The target was the UPF0250 protein CMP07_13270 from Gammaproteobacteria.

Target sequence: MNIKLDTEGALEFPCRYPVKAMTHARERALDQVITAIANQGADPDRASVTVRPSRNGRFQSITVEVHAQSRTQLESVYSSLRALDVVVMTL

Starting antibody Fv, numbered sequentially along each chain: VH: QVQLVQSGAEVKKPGASVKVSCKASGYTFTDYNINWVRQATGQGLEWMGWMDPENGNTGYAQKFQGRVTMTRNTSISTAYMELSSLRSEDTAVYYCARGMGEGFVWTDFILEVWGQGTTVTVSS VL: QSVLTQPPSVSAAPGQKVTISCSGSSSNVGGDLFYWYQQLPGTAPKLLIYSNSYRASGIPDRFSGSKSGTSATLGITGLQTGDEADYYCGTILDLSTRTAVFGGGTKLTVL

Computed backbone of the complex, before any changes:
């Protein structure tokens, strides 16, 4: 995925951005992540989703591309994800 | 059965060194970090550092930097902690503990399995 | 002195509920993941809670954890005399330097 940057190295908006959430391995974790992104209006791309389990399967890494209109919206996506109990960490 | 079994109690003079062993069983030793934690009598837990048995890498709490060395022997699934230049305030129970080790860094600090502890007494 | 502040002691009667706080600050705490350990008298610590609110295997649901900002709370309902122990919170100070810390501990007395 190619991330576009301006001449100062900042993100150009609108953009597609790969959001990564590390979660507990719960049945509804993916749905909660997708819903949190959608509630911020950032149009999560379900076809882009990848899920990688941890060594013993107690955690997982979820990557989903979002369509972000602004830095403020992308920041609100991360805040929403971090508010989920199932989410341990975001990148 | 996952288990960490530590060496027996030690009595040392100030200025000496002590080396505590921690033998792992019931799991793949090199897949999980070993942390060392100490507890002086009637005091709280104090994190000392971690060691990765796969490559021998370590990270030490600043308080112990320069006095502590954490090592392992993978052929016998044993971790070691050596503390040098001992003082009376180093009198404590020393624990080894294994992280949850799920492949993410933060899981290495979730101490899921603990050894029974080794009492080290430093007195003149 | 600990980066994470816990009350030195708490007490409650059998059957009651108790909470144990663990307070940090953004200047003193780099991580936002808290874990809790129980230490029964004369024994090694035992993991109770990780990732703020997730119970370790075999821990009954009367033990709970939560987080608000830089503070964490351990809750214990239906207190039993066997819960009389020292309780420690812990966190990761900085993921990049891979350093961790424990709170000073809280002695729970069941009266």
């Amino acid at each position: 995925m190619n991330i576009k940057l301006d001449t100062e190295g900042a993100l150009e908006f609108p953009c597609r951005y790969p959001v990564k959430a590390m979660t507990h391995a719960r049945e509804r974790a993916l749905d909660q992540v997708i819903t949190a992104i959608a509630n911020q209006g950032a149009d999560p791309d379900r076809a882009s989703v990848t899920v990688r389990p941890s060594r013993n399967g107690r955690f997982q890494s979820i990557t989903v591309e979002v369509h972000a209109q602004s830095r403020t919206q992308l920041e609100s996506v991360y805040s929403s994800l971090r508010a989920l109990d199932v989410v341990v960490m975001t990148l | 059965q996952v288990q960490l079994v530590q060496s027996g109690a030690e009595v040392k003079k100030p200025g000496a060194s002590v080396k505590v062993s921690c033998k792992a069983s019931g799991y793949t030793f090199t897949d999980y970090n070993i942390n060392w934690v100490r507890q002086a009598t009637g005091q709280g837990l104090e994190w000392m550092g971690w060691m990765d048995p796969e490559n021998g890498n370590t990270g030490y709490a600043q308080k112990f930097q320069g006095r502590v060395t954490m090592t392992r022997n993978t052929s016998i699934s044993t971790a070691y902690m050596e503390l040098s230049s001992l003082r009376s305030e180093d009198t404590a129970v020393y624990y080894c503990a294994r992280g949850m080790g799920e492949g993410f860094v933060w899981t290495d600090f979730i101490l899921e399995v603990w050894g029974q502890g080794t009492t080290v007494t430093v007195s003149s | 002195q600990s980066v994470l502040t816990q009350p030195p002691s708490v007490s409650a009667a059998p059957g009651q509920k108790v909470t144990i706080s663990c307070s940090g600050s953004s200047s003193n705490v780099g991580g936002d993941l808290f874990y809790w350990y129980q230490q029964l008298p004369g024994t090694a610590p035992k993991l109770l809670i990780y990732s703020n609110s997730y119970r370790a295997s075999g821990i009954p649901d009367r033990f709970s954890g939560s987080k608000s900002g830089t503070s964490a709370t351990l809750g214990i309902t239906g207190l039993q005399t066997g819960d009389e122990a020292d309780y420690y919170c812990g966190t990761i100070l900085d993921l990049s330097t891979r350093t961790a810390v424990f709170g000073g501990g809280t002695k729970l007395t069941v009266l």

All complexes described here were computer models, and every binding outcome was predicted from them rather than measured.

The first variant, heavy M100S/light S53N, was strongly disfavored by the calculation. In the starting sequence, heavy M100 in CDR-H3 lay against target R58 and F59 and formed a backbone hydrogen bond to R58, while light S53 in CDR-L2 hydrogen-bonded to target D85. The new serine only grazed target N56 and R58, and the asparagine scarcely met D85. Additional packing elsewhere, including heavy I110 on target F59, did not compensate. Losing either the long nonpolar side chain or the hydrogen bonds could have been responsible, and the starting sequence remained the parent sequence.

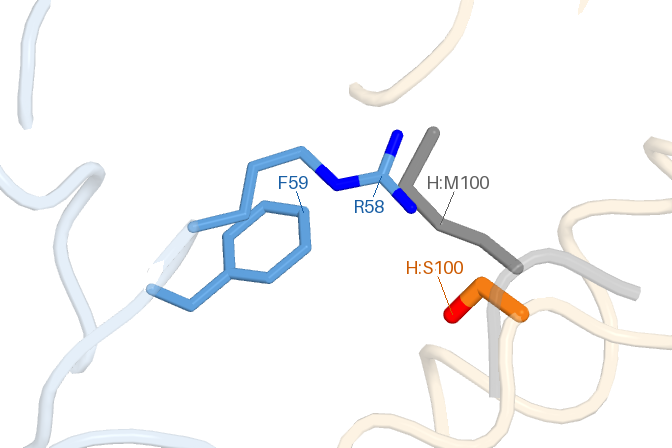
Heavy M100S is shown with target R58 and F59, with the old side chain in gray, the new one in orange and target residues in blue. The close-ups each come from a single predicted structure, whose polar contacts are dashed; the discussion ignores those that don't recur across predictions.

Heavy W106L/light S51Y was far less likely to bind, by the model. Heavy W106 in CDR-H3 had covered a hydrophobic patch formed by target M22, V88 and M89, and light S51 in CDR-L2 had made only marginal contact with target H24, F59 and V88. The variant could not be placed reliably on the target, so its contacts were unknown. Leucine may have been too small for the patch, or tyrosine too large for its site. Neither mutation was kept.

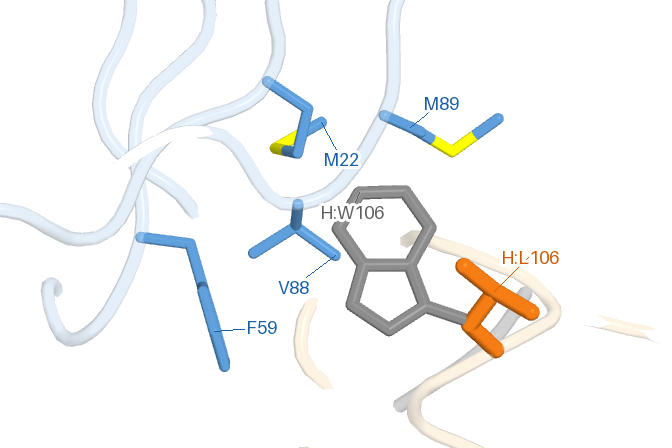
Heavy W106L is shown with target M22, F59, V88 and M89.

Light S51T was expected to enhance affinity. Where serine had only brushed the surface, threonine hydrogen-bonded to target H24 and packed against both H24 and V88. Threonine retains the hydroxyl of serine and adds a methyl group, which probably suited a site flanked by a polar ring and a nonpolar valine. This variant became the parent sequence.

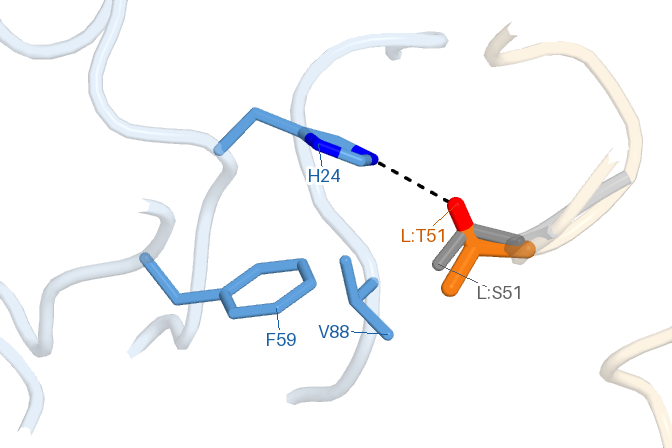
Light S51T is shown with target H24, F59 and V88.

For heavy E102M, the predicted effect was strongly negative. Heavy E102 in CDR-H3 had nestled along the target segment from S54 to F59, forming hydrogen bonds with S54 and the backbone of N56 and G57, a main-chain hydrogen bond with R55, and a salt bridge with R58. No dependable complex emerged with methionine. Although similar in length to glutamate, it lacks the carboxylate that likely anchored this target loop. The mutation was discarded.

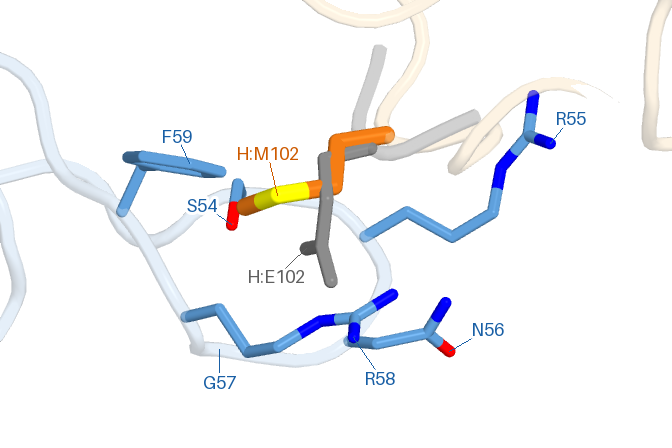
Heavy E102M is shown with target S54 through F59, with the variant superimposed on the pose of the parent sequence.

Light Y54F left predicted affinity essentially unchanged. The tyrosine, in CDR-L2, had rested against target H24, R26 and D85, and phenylalanine preserved the contacts with H24 and R26. The ring therefore seemed to supply the useful packing, with little contribution from the hydroxyl or the D85 contact. The parent sequence retained tyrosine.

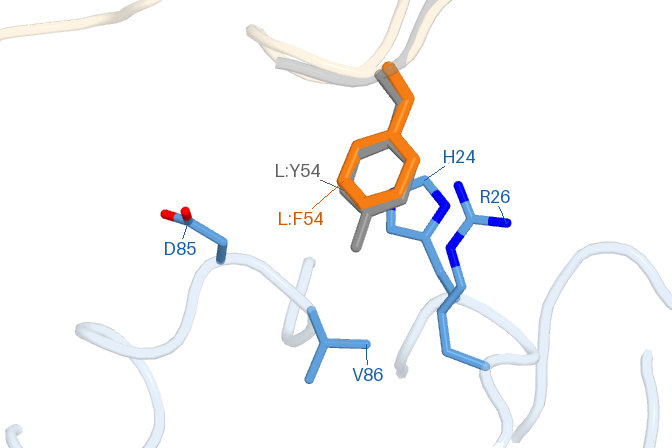
Light Y54F is shown with target H24, R26, D85 and V86.

With heavy G101D/light Y54Q, the modelled interface deteriorated sharply. Heavy G101 had formed a backbone hydrogen bond to target R55, whereas aspartate formed a salt bridge with R55 and a backbone hydrogen bond to N56. Light Q54 stayed against target H24 and hydrogen-bonded to R26, but gave up the packing on R26 and D85. Heavy F104 also lost contact with target F59, as did light Y50 with target H24, although light T51 now reached F59. The new polar contacts apparently did not make up for the lost aromatic packing. Neither mutation could be blamed alone, and both were dropped.

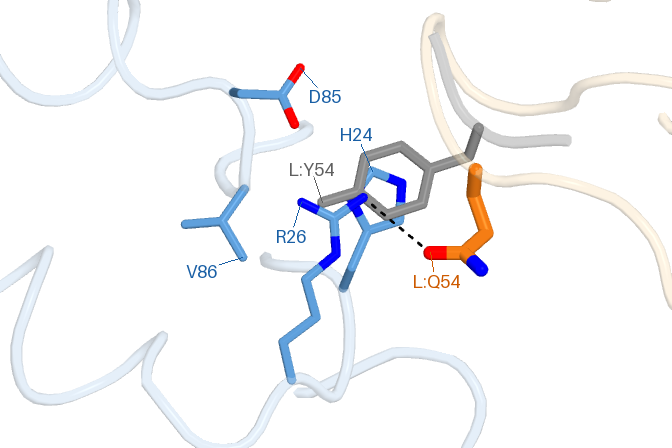
Light Y54Q is shown with target H24, R26, D85 and V86.

The predicted effect of light T51N was neutral. Like threonine, asparagine hydrogen-bonded to target H24 and packed against H24 and V88. This suggested that the site called for a polar side chain somewhat larger than serine, without requiring the methyl group of threonine. Light T51 stayed in the parent sequence.

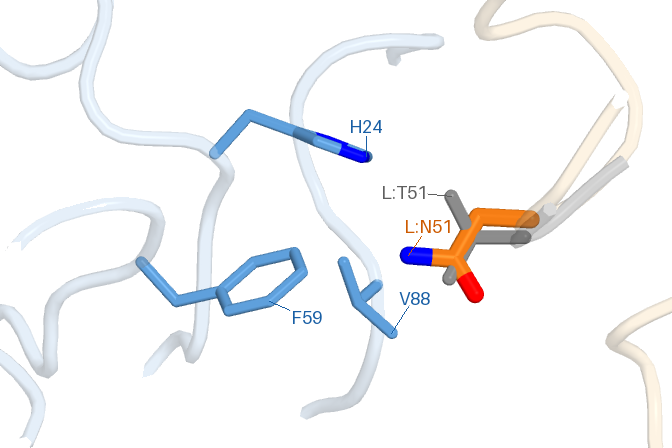
Light T51N is shown with target H24, F59 and V88.

Heavy T107I/light Y54F was expected to reduce affinity. Isoleucine at heavy 107 in CDR-H3 contacted target F59 as threonine had, and light F54 again lacked the contact with target D85. Elsewhere, heavy F104 exchanged target M22 for Q60, and heavy D31 and G101 gained contacts with target R55 and N56, respectively. Because light Y54F alone had been neutral, heavy T107I was the likelier cause, perhaps because its extra bulk or missing hydroxyl shifted CDR-H3. The variant was not retained.

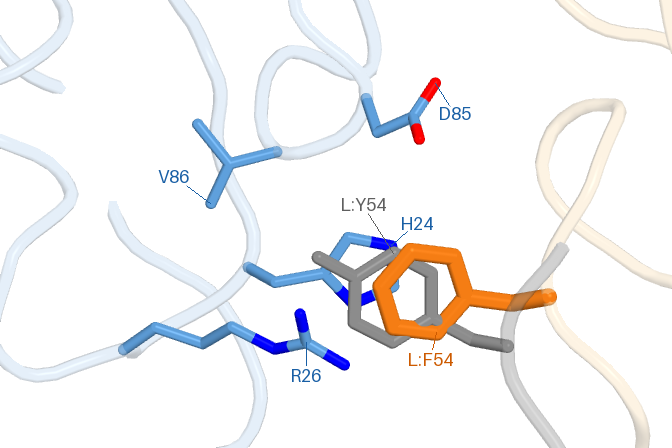
Light Y54F, one mutation of the pair, is shown with target H24, R26, D85 and V86.

The calculation disfavored light L33F. Leucine at this CDR-L1 position had packed against target V88, and phenylalanine reached both V88 and M89. The contacts did not explain the decline, though the rigid ring may have fitted less comfortably. Leucine was kept.

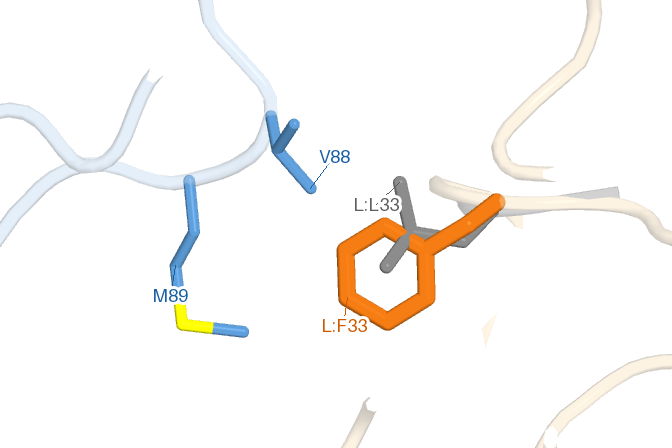
Light L33F is shown with target V88 and M89.

With heavy G101S/E102D, the modelled interface improved. Heavy S101 preserved the backbone hydrogen bond to target R55. Heavy D102 kept the hydrogen bond to target S54 and the main-chain pairing with R55, and it bonded to the backbone of R55, N56 and R58, where glutamate had engaged N56 and G57. It gave up the salt bridge with R58 and some packing, while light Y54 gained contact with target V86. The shorter carboxylate may have matched the loop backbone more closely, and serine may have restrained CDR-H3, but their contributions were not separated. Both joined light T51 in the parent sequence.

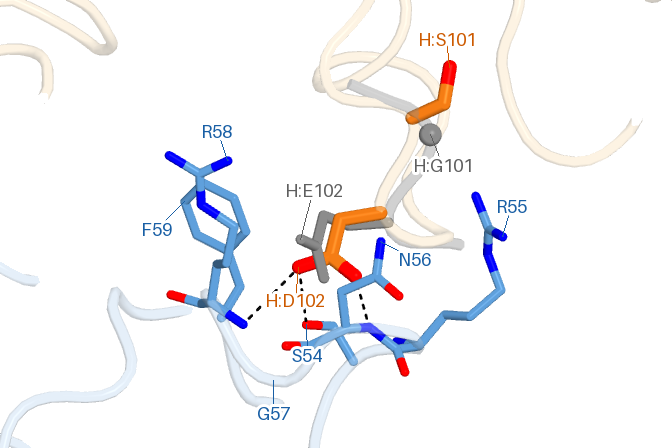
Heavy G101S/E102D is shown with target S54, R55, N56, G57, R58 and F59.

Light Y50V/Y54H was expected to reduce affinity substantially. Light Y50, a framework residue, had lain against target H24 and F59, whereas valine hardly reached F59. Histidine at light 54 packed against target H24 and hydrogen-bonded to H24 and R26, but no longer covered R26, D85 and V86. Added packing by heavy D102 and F104 did not offset these losses. The shrinking of aromatic surface around target H24 was a plausible cause, although the share of each mutation was unknown. Both tyrosines were retained.

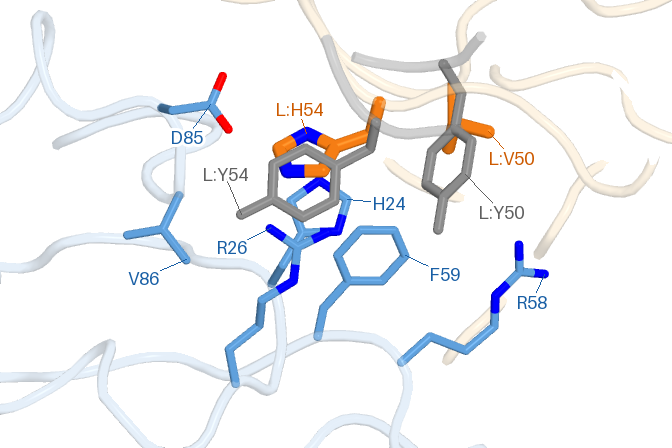
Light Y50V/Y54H is shown with target H24, R26, R58, F59, D85 and V86.

The predicted effect of heavy D31Y/Y32N, in CDR-H1, was negative. Tyrosine at heavy 31 kept the backbone hydrogen bond to target R55 but could not reproduce the salt bridge of aspartate. Heavy Y32 had hydrogen-bonded to target N56, whereas the shorter asparagine made no persistent contact. Heavy W106 also lost its packing against target F59. The original pair probably helped secure the target loop, and the parent sequence was left as it was.

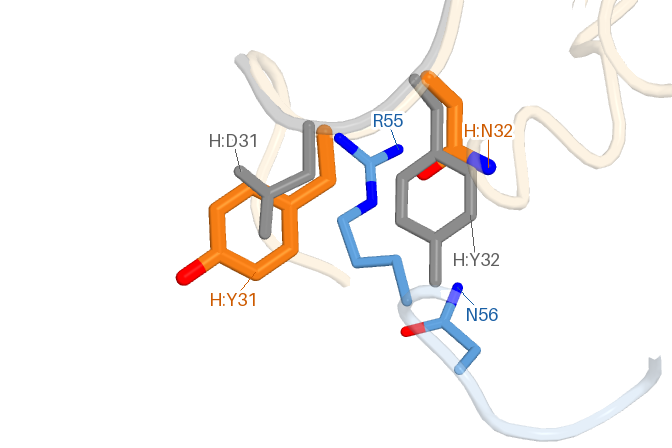
Heavy D31Y/Y32N is shown with target R55 and N56.

By the model, heavy W106D was much less likely to bind. In the parent sequence, the tryptophan spanned target F59, V88 and M89. Aspartate instead formed a salt bridge with target K20, and the antibody adopted a different pose. A small charged side chain was presumably a poor partner for this hydrophobic surface, and the mutation was rejected.

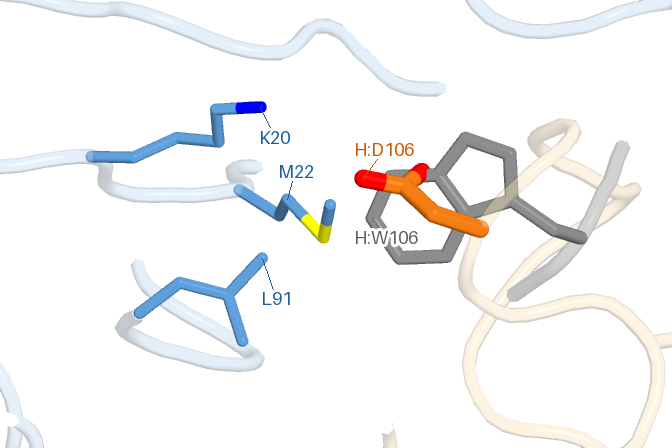
Heavy W106D is shown with target K20, M22 and L91, with the parent antibody superimposed on the pose of the variant.

Heavy D102S was heavily disfavored by the calculation. Of the contacts made by aspartate, serine kept only the main-chain hydrogen bond with target R55. The disturbance extended to heavy D31, light L33 and light T51, which lost contacts with target R55, V88 and H24, respectively. Heavy M100 gained backbone hydrogen bonds, but heavy R98 came close to the like charge of target R58. A hydroxyl apparently could not hold the loop as a carboxylate did, and aspartate was kept.

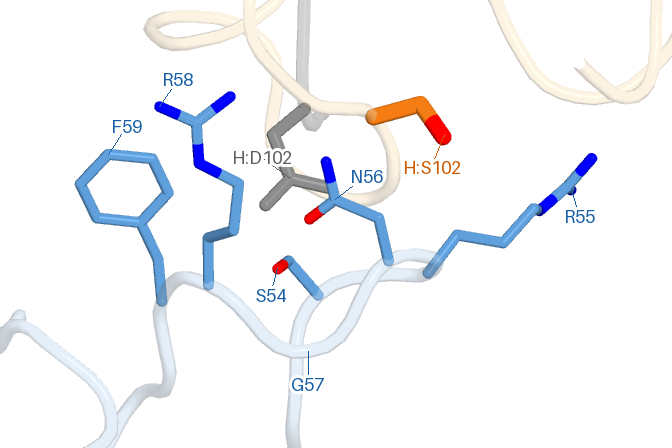
Heavy D102S is shown with target S54 through F59.

Heavy D102A had a large negative predicted effect. Alanine removed the group that had hydrogen-bonded to target S54 and the loop backbone, and the model found no trustworthy arrangement of the complex. Together with the methionine and serine variants, this pointed to a need for a carboxylate at heavy 102. The mutation was not adopted.

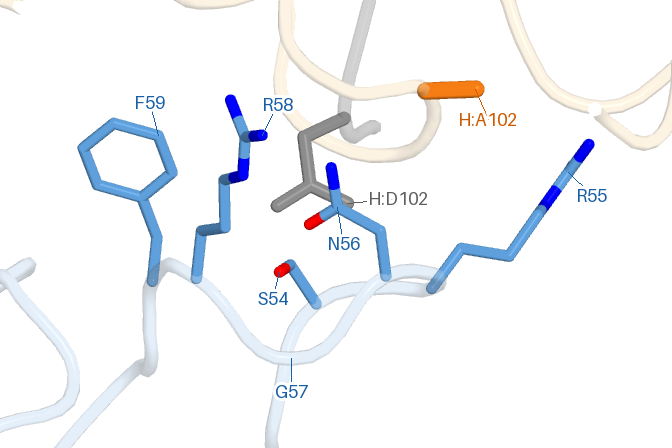
Heavy D102A is shown with target S54 through F59.

The best design overall was heavy G101S/E102D combined with light S51T. It was expected to have higher affinity than the starting antibody, and its interface was modelled with moderate confidence.

Final sequence: VH: QVQLVQSGAEVKKPGASVKVSCKASGYTFTDYNINWVRQATGQGLEWMGWMDPENGNTGYAQKFQGRVTMTRNTSISTAYMELSSLRSEDTAVYYCARGMSDGFVWTDFILEVWGQGTTVTVSS VL: QSVLTQPPSVSAAPGQKVTISCSGSSSNVGGDLFYWYQQLPGTAPKLLIYTNSYRASGIPDRFSGSKSGTSATLGITGLQTGDEADYYCGTILDLSTRTAVFGGGTKLTVL

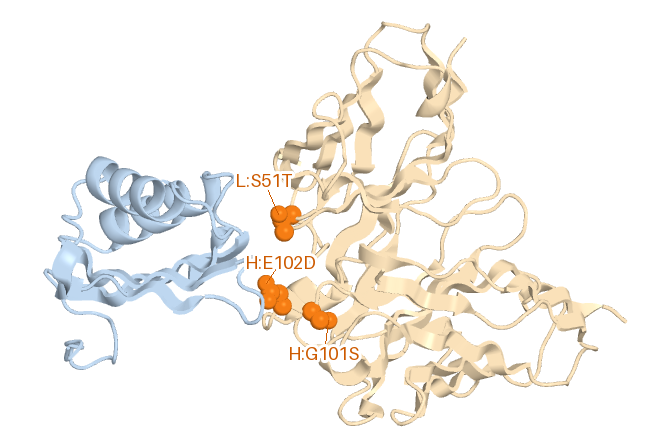
The whole final complex is shown with the target in pale blue, the antibody in pale orange, and the side chains of heavy S101, heavy D102 and light T51 as orange spheres.

Against this target, the predictions favored a carboxylate at heavy 102 to hydrogen-bond with the target loop from S54 to R58, best as aspartate alongside serine at heavy 101. Around that loop, the favored design paired acidic heavy D31 and E112 with target R55 and R58, and heavy Y32 with target N56. The nonpolar surface of target M22, F59, V88 and M89 was best met by large hydrophobic side chains, notably heavy W106, accompanied by heavy M100 and F104 and light L33 and L95. Near target H24, the predictions favored threonine or asparagine at light 51, tyrosine retained at light 50, and tyrosine or phenylalanine at light 54. They disfavored removing the carboxylate, placing an acid at heavy 106, and enlarging light 33 or, probably, heavy 107. Variants that traded aromatic packing for new polar contacts were also predicted to bind less well.